# Designing a minibinder for a tryptophan and its neighbours

A tryptophan, with its broad, flat indole ring, sat in the loop between a helix and a strand of our target, an amidohydrolase from *Paraburkholderia atlantica*. The sequence used may be just one domain of that protein.

Target: MKCSRRWRPTGSKARASIWRRSVSRTSAARGVLTLLARRIGPLGWHVEIYAASQVIAALANEIGALDVPVVLDHFAMIQTSKGMAQRDLPPIVDLLRSGHAYIKLSAPYRISQGAPNYDYVRPLVRHLAEANPARIVCASDEPGENGPP

The starting minibinder had 77 residues: MSDEEAIKEFIIEFIEIFQDAYGFDSDGVNLEDLSKDELKALLDSYRKRIKKGKDVDSVVLSIKAGGKEYSFELPVD

The predicted pose of the binder on its target:
């Protein structure tokens, strides 16, 4: 068998090395999401994700691979000051449009100035609702609240 | 398998990911001998060591299983 000669000794180790490097940075989150994807389907688990919008956008494929309900907290942290053409918006909208994720419309002060009405949030809400109104969830953000199922 | 057993196995695998990625170890302790609370404390200590003196983004994952909520913070670059 000649197929394993010079390139074979690092086959399994190469995958492990790539995994370890990936897990030490952004890919640590990717590694955990891969673990979740394997474990949560049979268990009936529910996942809520709170992260900066650029992180959610970077992990959109891994989030979309979860076979359980996923909720993105606080407008998916999409900052209104970045405008509606921001790079983070298309991957997050795709998660919503495809039905992979819900977006919780809570804590507008985390994504916008303009209290108490937060008028700059309205175009974002319209855009998200136009993508998939069945995946929009409204809930209060209270300190210490664990959230209902 | 019960939700409690499943979440403990998840925490152990989660710790192993951090050990592999950051070169941490259990100092000879078998992770399966630790309680769920001890495992979470070990994971918290790893996160503190990773974040010490650094400004890194993180992801907070909340898993709701069996009427309980488990939160995990994941450093990202």
């Amino acid at each position: 068998m000649k197929c394993s000669r010079r390139w074979r000794p690092t086959g399994s180790k190469a995958r492990a090395s790539i995994w370890r490097r990936s897990v030490s940075r952004t890919s640590a989150a990717r590694g955990v999401l891969t673990l979740l994807a394997r474990r949560i389907g049979p268990l009936g688990w529910h996942v809520e994700i709170y992260a900066a919008s650029q992180v959610i956008a970077a992990l959109a494929n891994e989030i979309g691979a979860l076979d359980v309900p996923v909720v993105l907290d606080h407008f998916a942290m999409i900052q209104t000051s970045k405008g509606m053409a921001q790079r983070d918006l298309p991957p997050i909208v795709d998660l919503l449009r495809s039905g992979h994720a819900y977006i919780k419309l809570s804590a507008p002060y985390r994504i916008s100035q303009g209290a108490p009405n937060y008028d700059y949030v309205r175009p974002l809400v319209r855009h998200l609702a136009e993508a998939n109104p069945a995946r929009i969830v409204c809930a209060s953000d209270e300190p210490g609240e664990n959230g209902p199922p | 398998m019960s939700d409690e057993e499943a979440i403990k196995e998840f925490i152990i695998e989660f710790i192993e990911i951090f050990q592999d990625a950051y070169g941490f170890d259990s100092d000879g302790v078998n992770l399966e001998d630790l309680s769920k609370d001890e495992l979470k404390a070990l994971l918290d200590s790893y996160r503190k060591r990773i974040k010490k003196g650094k400004d890194v983004d993180s992801v907070v994952l909340s898993i709701k299983a069996g009427g309980k909520e488990y939160s995990f913070e994941l450093p990202v670059d």

All structures and binding effects here came from computation, not measurement. A script chose the substitutions, making each candidate from the best design so far, called the parent. The first parent could not be placed on the target with confidence.

## The binder's strands

Basically, Y22T+E69Y pushed predicted binding downward. It removed an aromatic ring from the binder's first helix and put one in place of an acid on its second strand. Neither parent nor candidate had a reliable pose, so contacts could not explain the loss.

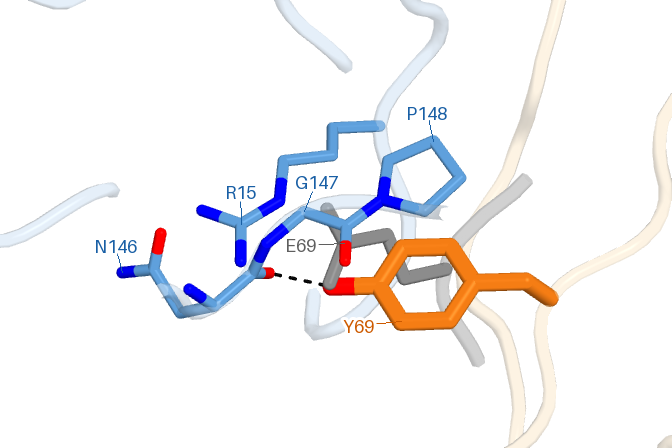
E69Y near target Arg15, Asn146, Gly147 and Pro148, with the old side chain gray, the new one orange and the target's residues blue. Each close-up shows one of several predicted models, with close polar atoms joined by dashes; the text goes by what most predictions agree on, which may be fewer bonds.

So, I63K versus the parent: the candidate was predicted to bind more weakly. A hydrophobic side chain on the binder's first strand became a charged one, which would be costly to bury, though there was still no dependable pose to check that idea against.

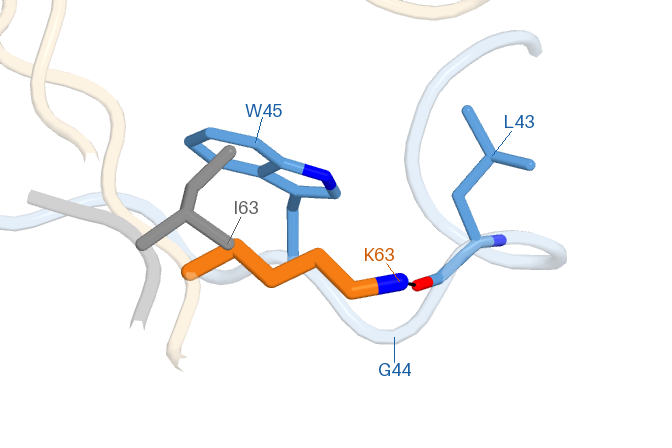
I63K near target Leu43, Gly44 and Trp45, with the old binder laid onto the new pose.

As a variant of the parent, S62T was a stronger predicted binder, and it became the new parent. A confident pose appeared, with binder Thr62 hydrogen-bonded to target Glu48, backbone to backbone, as strands pair in a sheet. That bond does not involve the side chain, so the benefit was probably indirect: threonine branches at its beta carbon and favors an extended strand more than serine does.

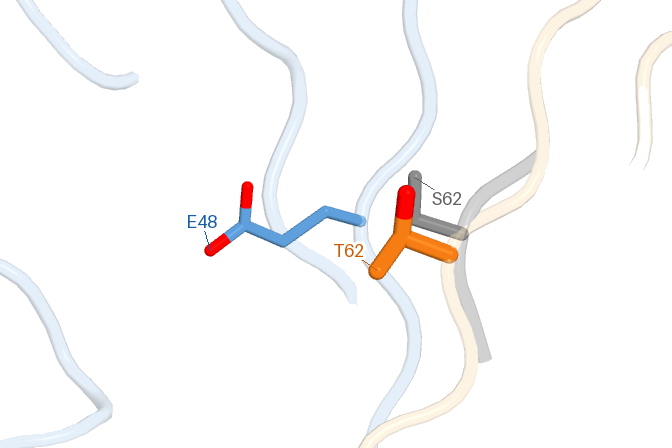
S62T beside target Glu48.

## The binder's first helix

Our model estimated that E13Q+F14Y sharply diminished binding. In the parent, binder Glu13 lay against target Leu35 and formed salt bridges with Arg38 and Arg39, while binder Phe14 rested on target Val32. The candidate had no trustworthy pose. It both removed a charge and brought a hydroxyl to a hydrophobic contact, and either could have contributed.

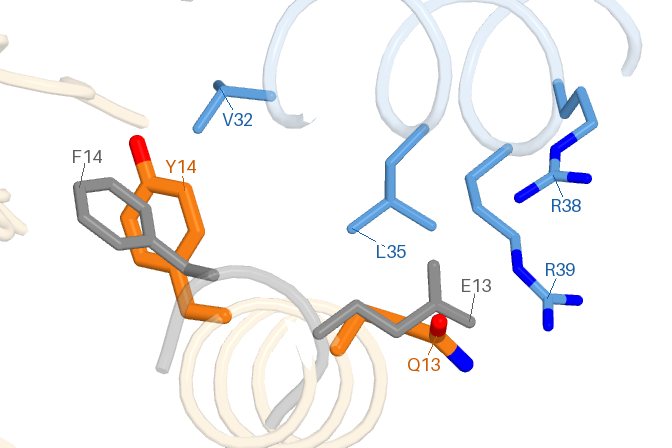
E13Q+F14Y with target Val32, Leu35, Arg38 and Arg39.

The E13G candidate's predicted engagement with the target remained about steady, and the parent stayed. Glycine gave up both salt bridges and only grazed target Leu35, and binder Leu61 lost contact with target Ile49. This suggested that the salt bridges added little net benefit, as is common for charge pairs exposed to water.

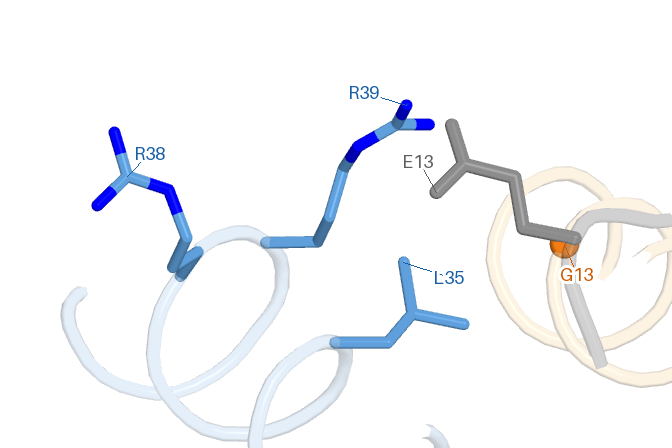
E13G with target Leu35, Arg38 and Arg39.

Basically, I7T drove predicted binding far downward. Binder Ile7 had leaned on target Trp45, and with threonine there the pose became uncertain. Threonine is branched like isoleucine but smaller and polar, so it probably made a poor cover for the indole ring.

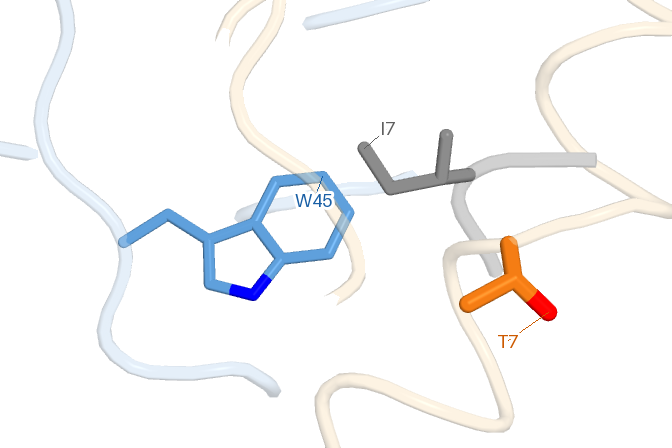
I7T beside target Trp45, with the candidate laid onto the parent's pose.

So, M1E+E13A versus the parent: the candidate bound more weakly in the model and had no settled pose. Binder Met1 had made no lasting target contact, while alanine at position 13 removed the acid facing target Arg38 and Arg39. Since glycine had been tolerated there, lost salt bridges were an unconvincing explanation, and the cause remained unclear.

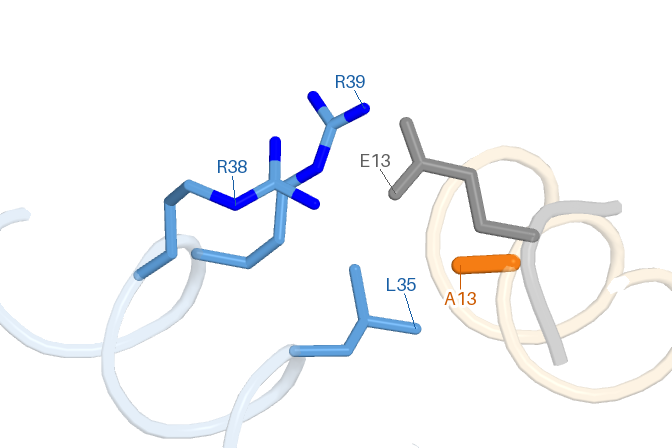
E13A with target Leu35, Arg38 and Arg39, the candidate overlaid on the parent's pose.

## Where helix and strand meet the target

As a variant of the parent, E13D+I63L was a far stronger predicted binder, and both substitutions were carried forward. Binder Ile63 had touched target Leu36 and Trp45; leucine kept both and also reached Ile40 and Val47. Branching farther from the backbone may have suited this hydrophobic patch better.

The binder's shorter Asp13 still met target Leu35 and Arg39, and traded the Arg38 salt bridge for one with Arg8. Along the same helix, Ala6 gained target Leu43, Glu9 and Phe10 gained target Arg39, and Phe10 left target Leu35. Neither substitution was tested alone, so the credit belonged to the pair.

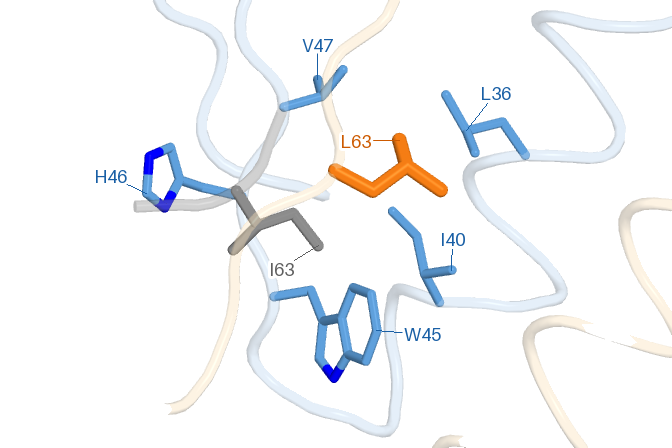
I63L among target Leu36, Ile40, Trp45, His46 and Val47.

Our model estimated that V60T+K64L boosted binding, making this the next parent. Binder Thr60 kept valine's backbone hydrogen bond and packing with target Tyr50. Binder Lys64 had formed a salt bridge with target Glu48, but also sat near the like charge of target Lys104. Leucine kept the backbone bond to target His46 and the packing against His46 and Glu48, and added Val47. Less repulsion and more hydrophobic contact may have outweighed the lost salt bridge, although Thr60 could also have helped.

The pose shifted too. Binder Ala6 moved from target Leu43 to Trp45, binder Phe10 exchanged target Val32 for Leu43 and Trp45, and binder Glu9 left target Arg39.

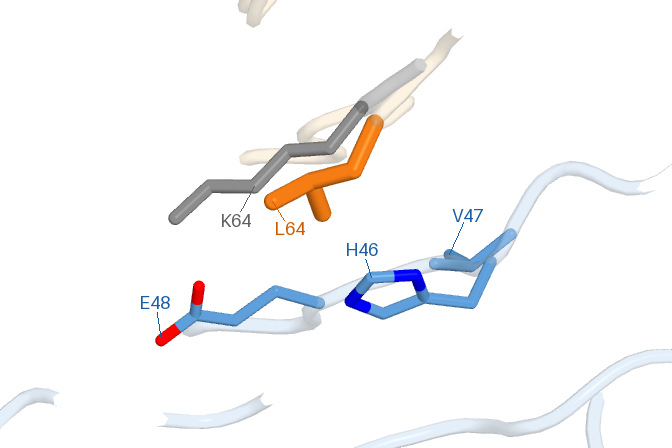
K64L beside target His46, Val47 and Glu48.

The D57Y+V59E candidate's predicted engagement faded severely. Binder Asp57, in a loop, had touched target Val55, and binder Val59 had rested on target Ala51. No reliable pose remained. A charge facing that small nonpolar side chain may have been unfavorable, or the bulky tyrosine may have crowded the loop.

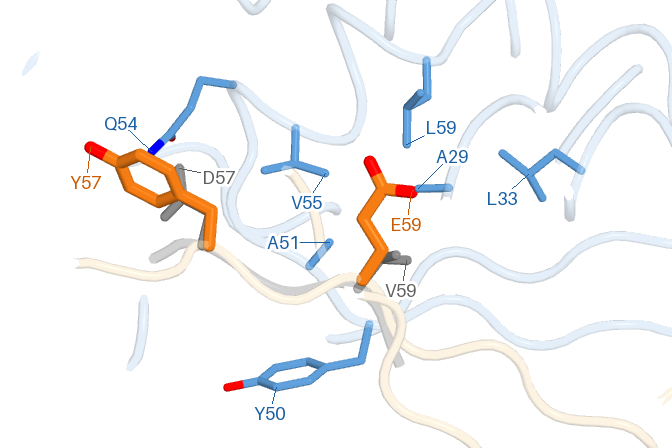
D57Y+V59E overlaid on the parent's pose, near target residues including Tyr50, Ala51, Gln54 and Val55.

Basically, F10I+T62Q pushed computed binding downward. Binder Phe10 had spanned target Leu36, Arg39, Leu43 and Trp45, whereas isoleucine reached only Arg39. Binder Gln62 kept the backbone bond to target Glu48. Elsewhere, binder Asp3 lost its hydrogen bond to target Trp45, while binder Leu63 regained target Val47, which it had not touched in this parent. Losing the ring's reach was a plausible cause, but glutamine's weaker preference for strands could also have mattered.

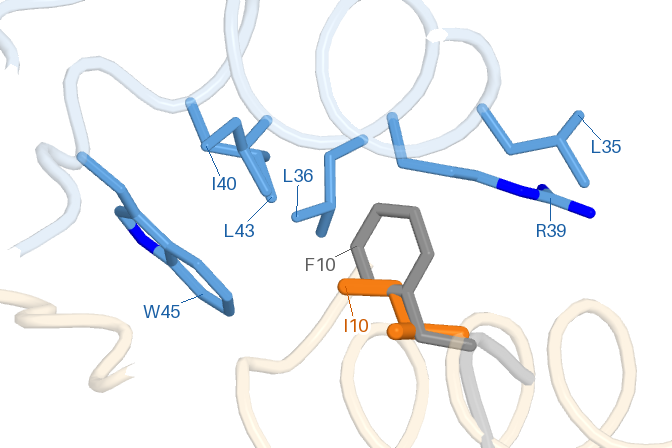
F10I with target Leu35, Leu36, Arg39, Ile40, Leu43 and Trp45.

## The rim and the binder's loops

So, D13E+D20N versus the parent: the candidate was expected to bind more weakly. Binder Glu13 matched aspartate's contact with target Leu35 and its salt bridge to Arg39. Binder Asp20 had just brushed target Arg20, and neutral asparagine made no lasting contact. Meanwhile, binder Phe10 gained target Leu35 and binder Leu63 gained target Val47. Weaker attraction to an arginine-rich target was possible, but the contacts offered no clear explanation.

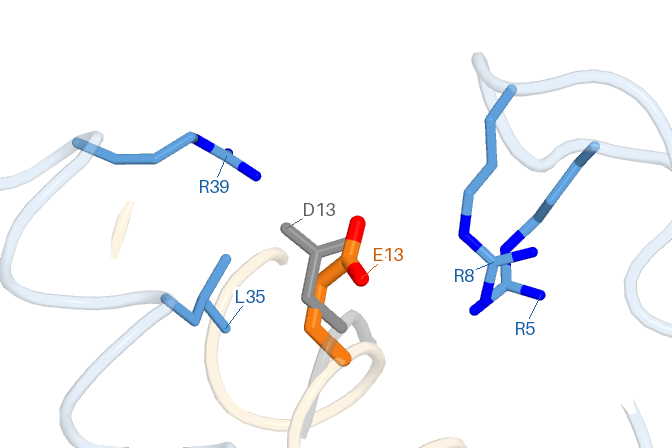
D13E with target Arg5, Arg8, Leu35 and Arg39.

As a variant of the parent, F24L was a much weaker predicted binder and could not be placed confidently. Binder Phe24 lay in a loop with no persistent target contact, so the interface did not explain the drop. Its ring may have supported the binder's own fold.

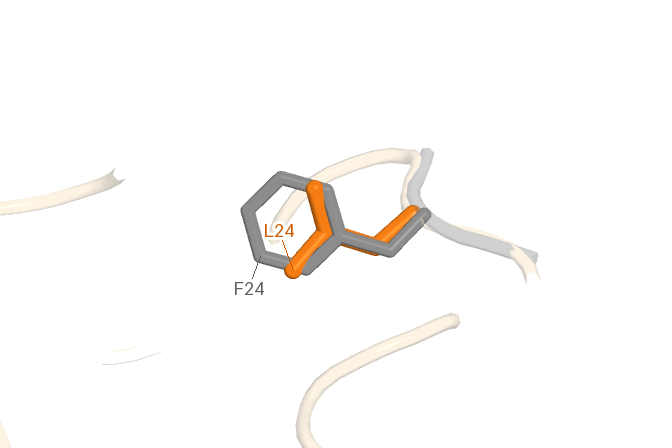
F24L overlaid on the parent's pose, with no target residue close enough to draw.

Our model estimated that E32L greatly diminished binding. This binder loop position had no regular contact with the target before or after, yet the pose moved. Binder Thr60, Thr62 and Leu64 formed backbone bonds with a different stretch of the target, at Ser17, Arg15 and Lys13 respectively. Binder Asp3 lost its hydrogen bond to target Trp45, and binder Phe14 and Asp57 left target Leu36 and Val55. Why a remote leucine should cause this was unclear.

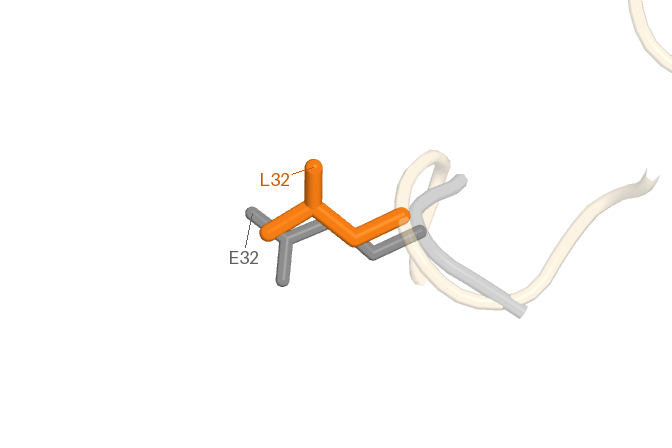
E32L with the old binder laid onto the new pose and no target residue near enough to draw.

## Around the target's Trp45

The L63H+L74Y candidate's modelled engagement faded sharply, leaving no dependable pose. Binder Leu63 had nestled against target Leu36 and Trp45, and binder Leu74, on the second strand, against target Val32. Both substitutions put rigid rings with polar atoms into hydrophobic contacts, and either may have fitted badly.

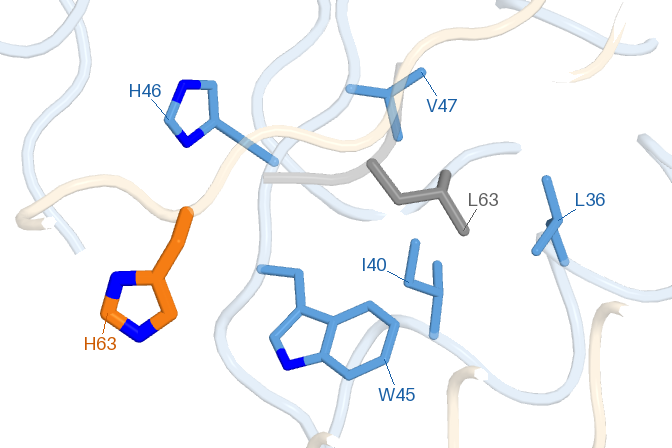
L63H overlaid on the parent's pose, with target Leu36, Ile40, Trp45, His46 and Val47.

Basically, D3I+L63R sent predicted binding steeply downward. Binder Asp3 had both touched and hydrogen-bonded to target Trp45, and isoleucine's side chain cannot form such a bond. Arginine brought a charge to the binder position facing target Leu36 and Trp45, and the pose became unreliable. Its effect was not isolated, but the lysine, histidine and arginine candidates together suggested that position 63 needed to stay nonpolar.

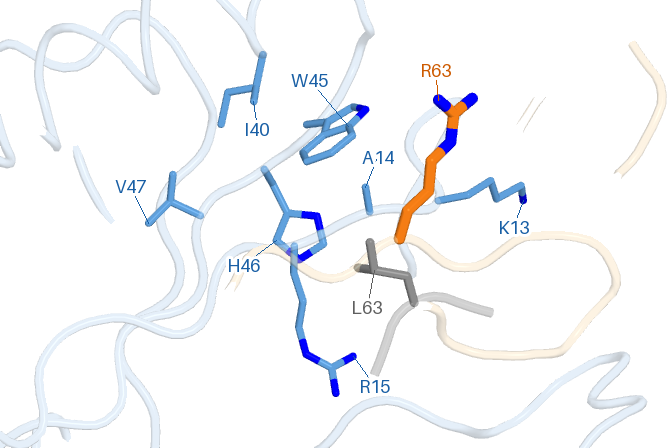
L63R with target Lys13, Ala14, Arg15, Ile40, Trp45, His46 and Val47.

So, A65L versus the parent: the candidate was predicted to bind far more weakly. Binder Ala65, on the first strand, had sat directly against target Trp45, and with leucine no convincing pose emerged. There was probably room beside the indole for a methyl group and little more.

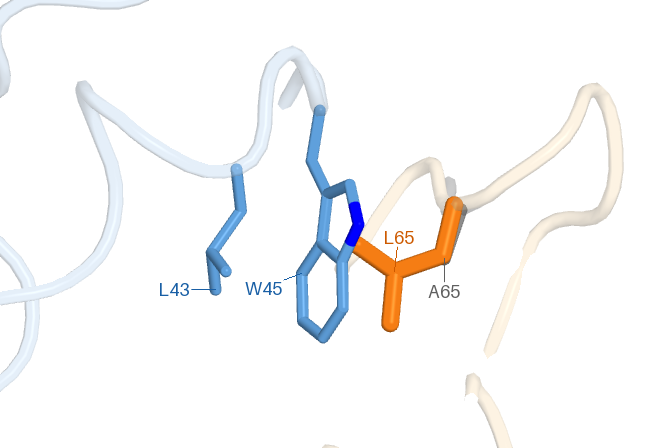
A65L overlaid on the parent's pose, beside target Leu43 and Trp45.

As a variant of the parent, A6M was a stronger predicted binder, and it was kept. Binder Ala6 had touched target Trp45, while methionine lay against target Leu43 instead. Farther along the helix, binder Ile17 lost contact with target Gly31. The long, flexible methionine plausibly covered hydrophobic surface that alanine could not.

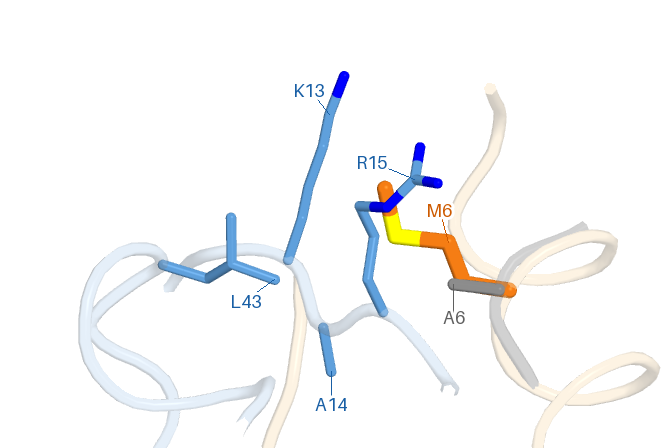
A6M with target Leu43, Lys13, Ala14 and Arg15, the old binder laid onto the new pose.

## The whole interface

That candidate was the best overall. It carried A6M+E13D+V60T+S62T+I63L+K64L, had a confidently modelled interface, and was predicted to bind far better than the starting design.

Final sequence: MSDEEMIKEFIIDFIEIFQDAYGFDSDGVNLEDLSKDELKALLDSYRKRIKKGKDVDSVTLTLLAGGKEYSFELPVD

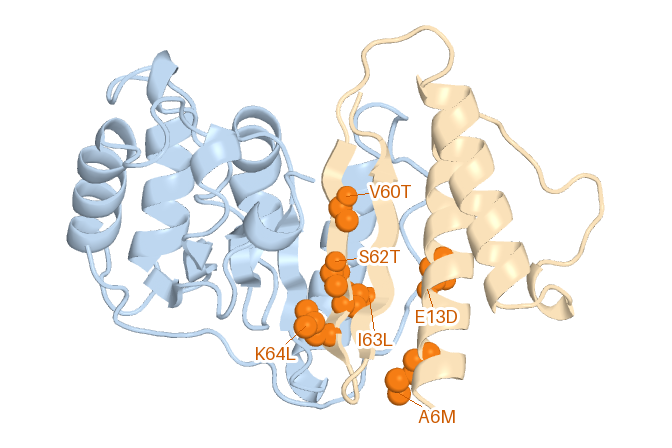
The final complex, with the target pale blue, the binder pale orange and the side chains that differ from the start as orange spheres.

The predictions favored a binder strand paired with the target's strand, through backbone hydrogen bonds from binder positions 60, 62 and 64 to target Tyr50, Glu48 and His46. Threonine was preferred over serine at 62, and threonine at 60 with leucine at 64 was favored as a pair. Among the binder residues alongside, Val59 and Leu61 supplied nonpolar contact, position 63 did best with leucine, and position 65 suited a small alanine against target Trp45.

They also favored a helix with a hydrophobic face. Binder Met6 covered target Leu43, binder Asp3 and Ile7 met target Trp45, and binder Phe10, Phe14, Ile17 and Phe18 lined the target helix from Ala28 to Ile40. Aspartate at binder position 13 was part of a large predicted gain, but salt bridges there appeared dispensable, and the final model showed none.

The predictions argued against polar or charged side chains at binder positions 7 and 63, and against extra bulk at 65. Paired substitutions gave more tentative reasons to keep the binder's Phe10, Phe14, Val59 and Leu74. The binder's loop residues Phe24 and Glu32 were also best left in place, even though neither made steady contact with the target.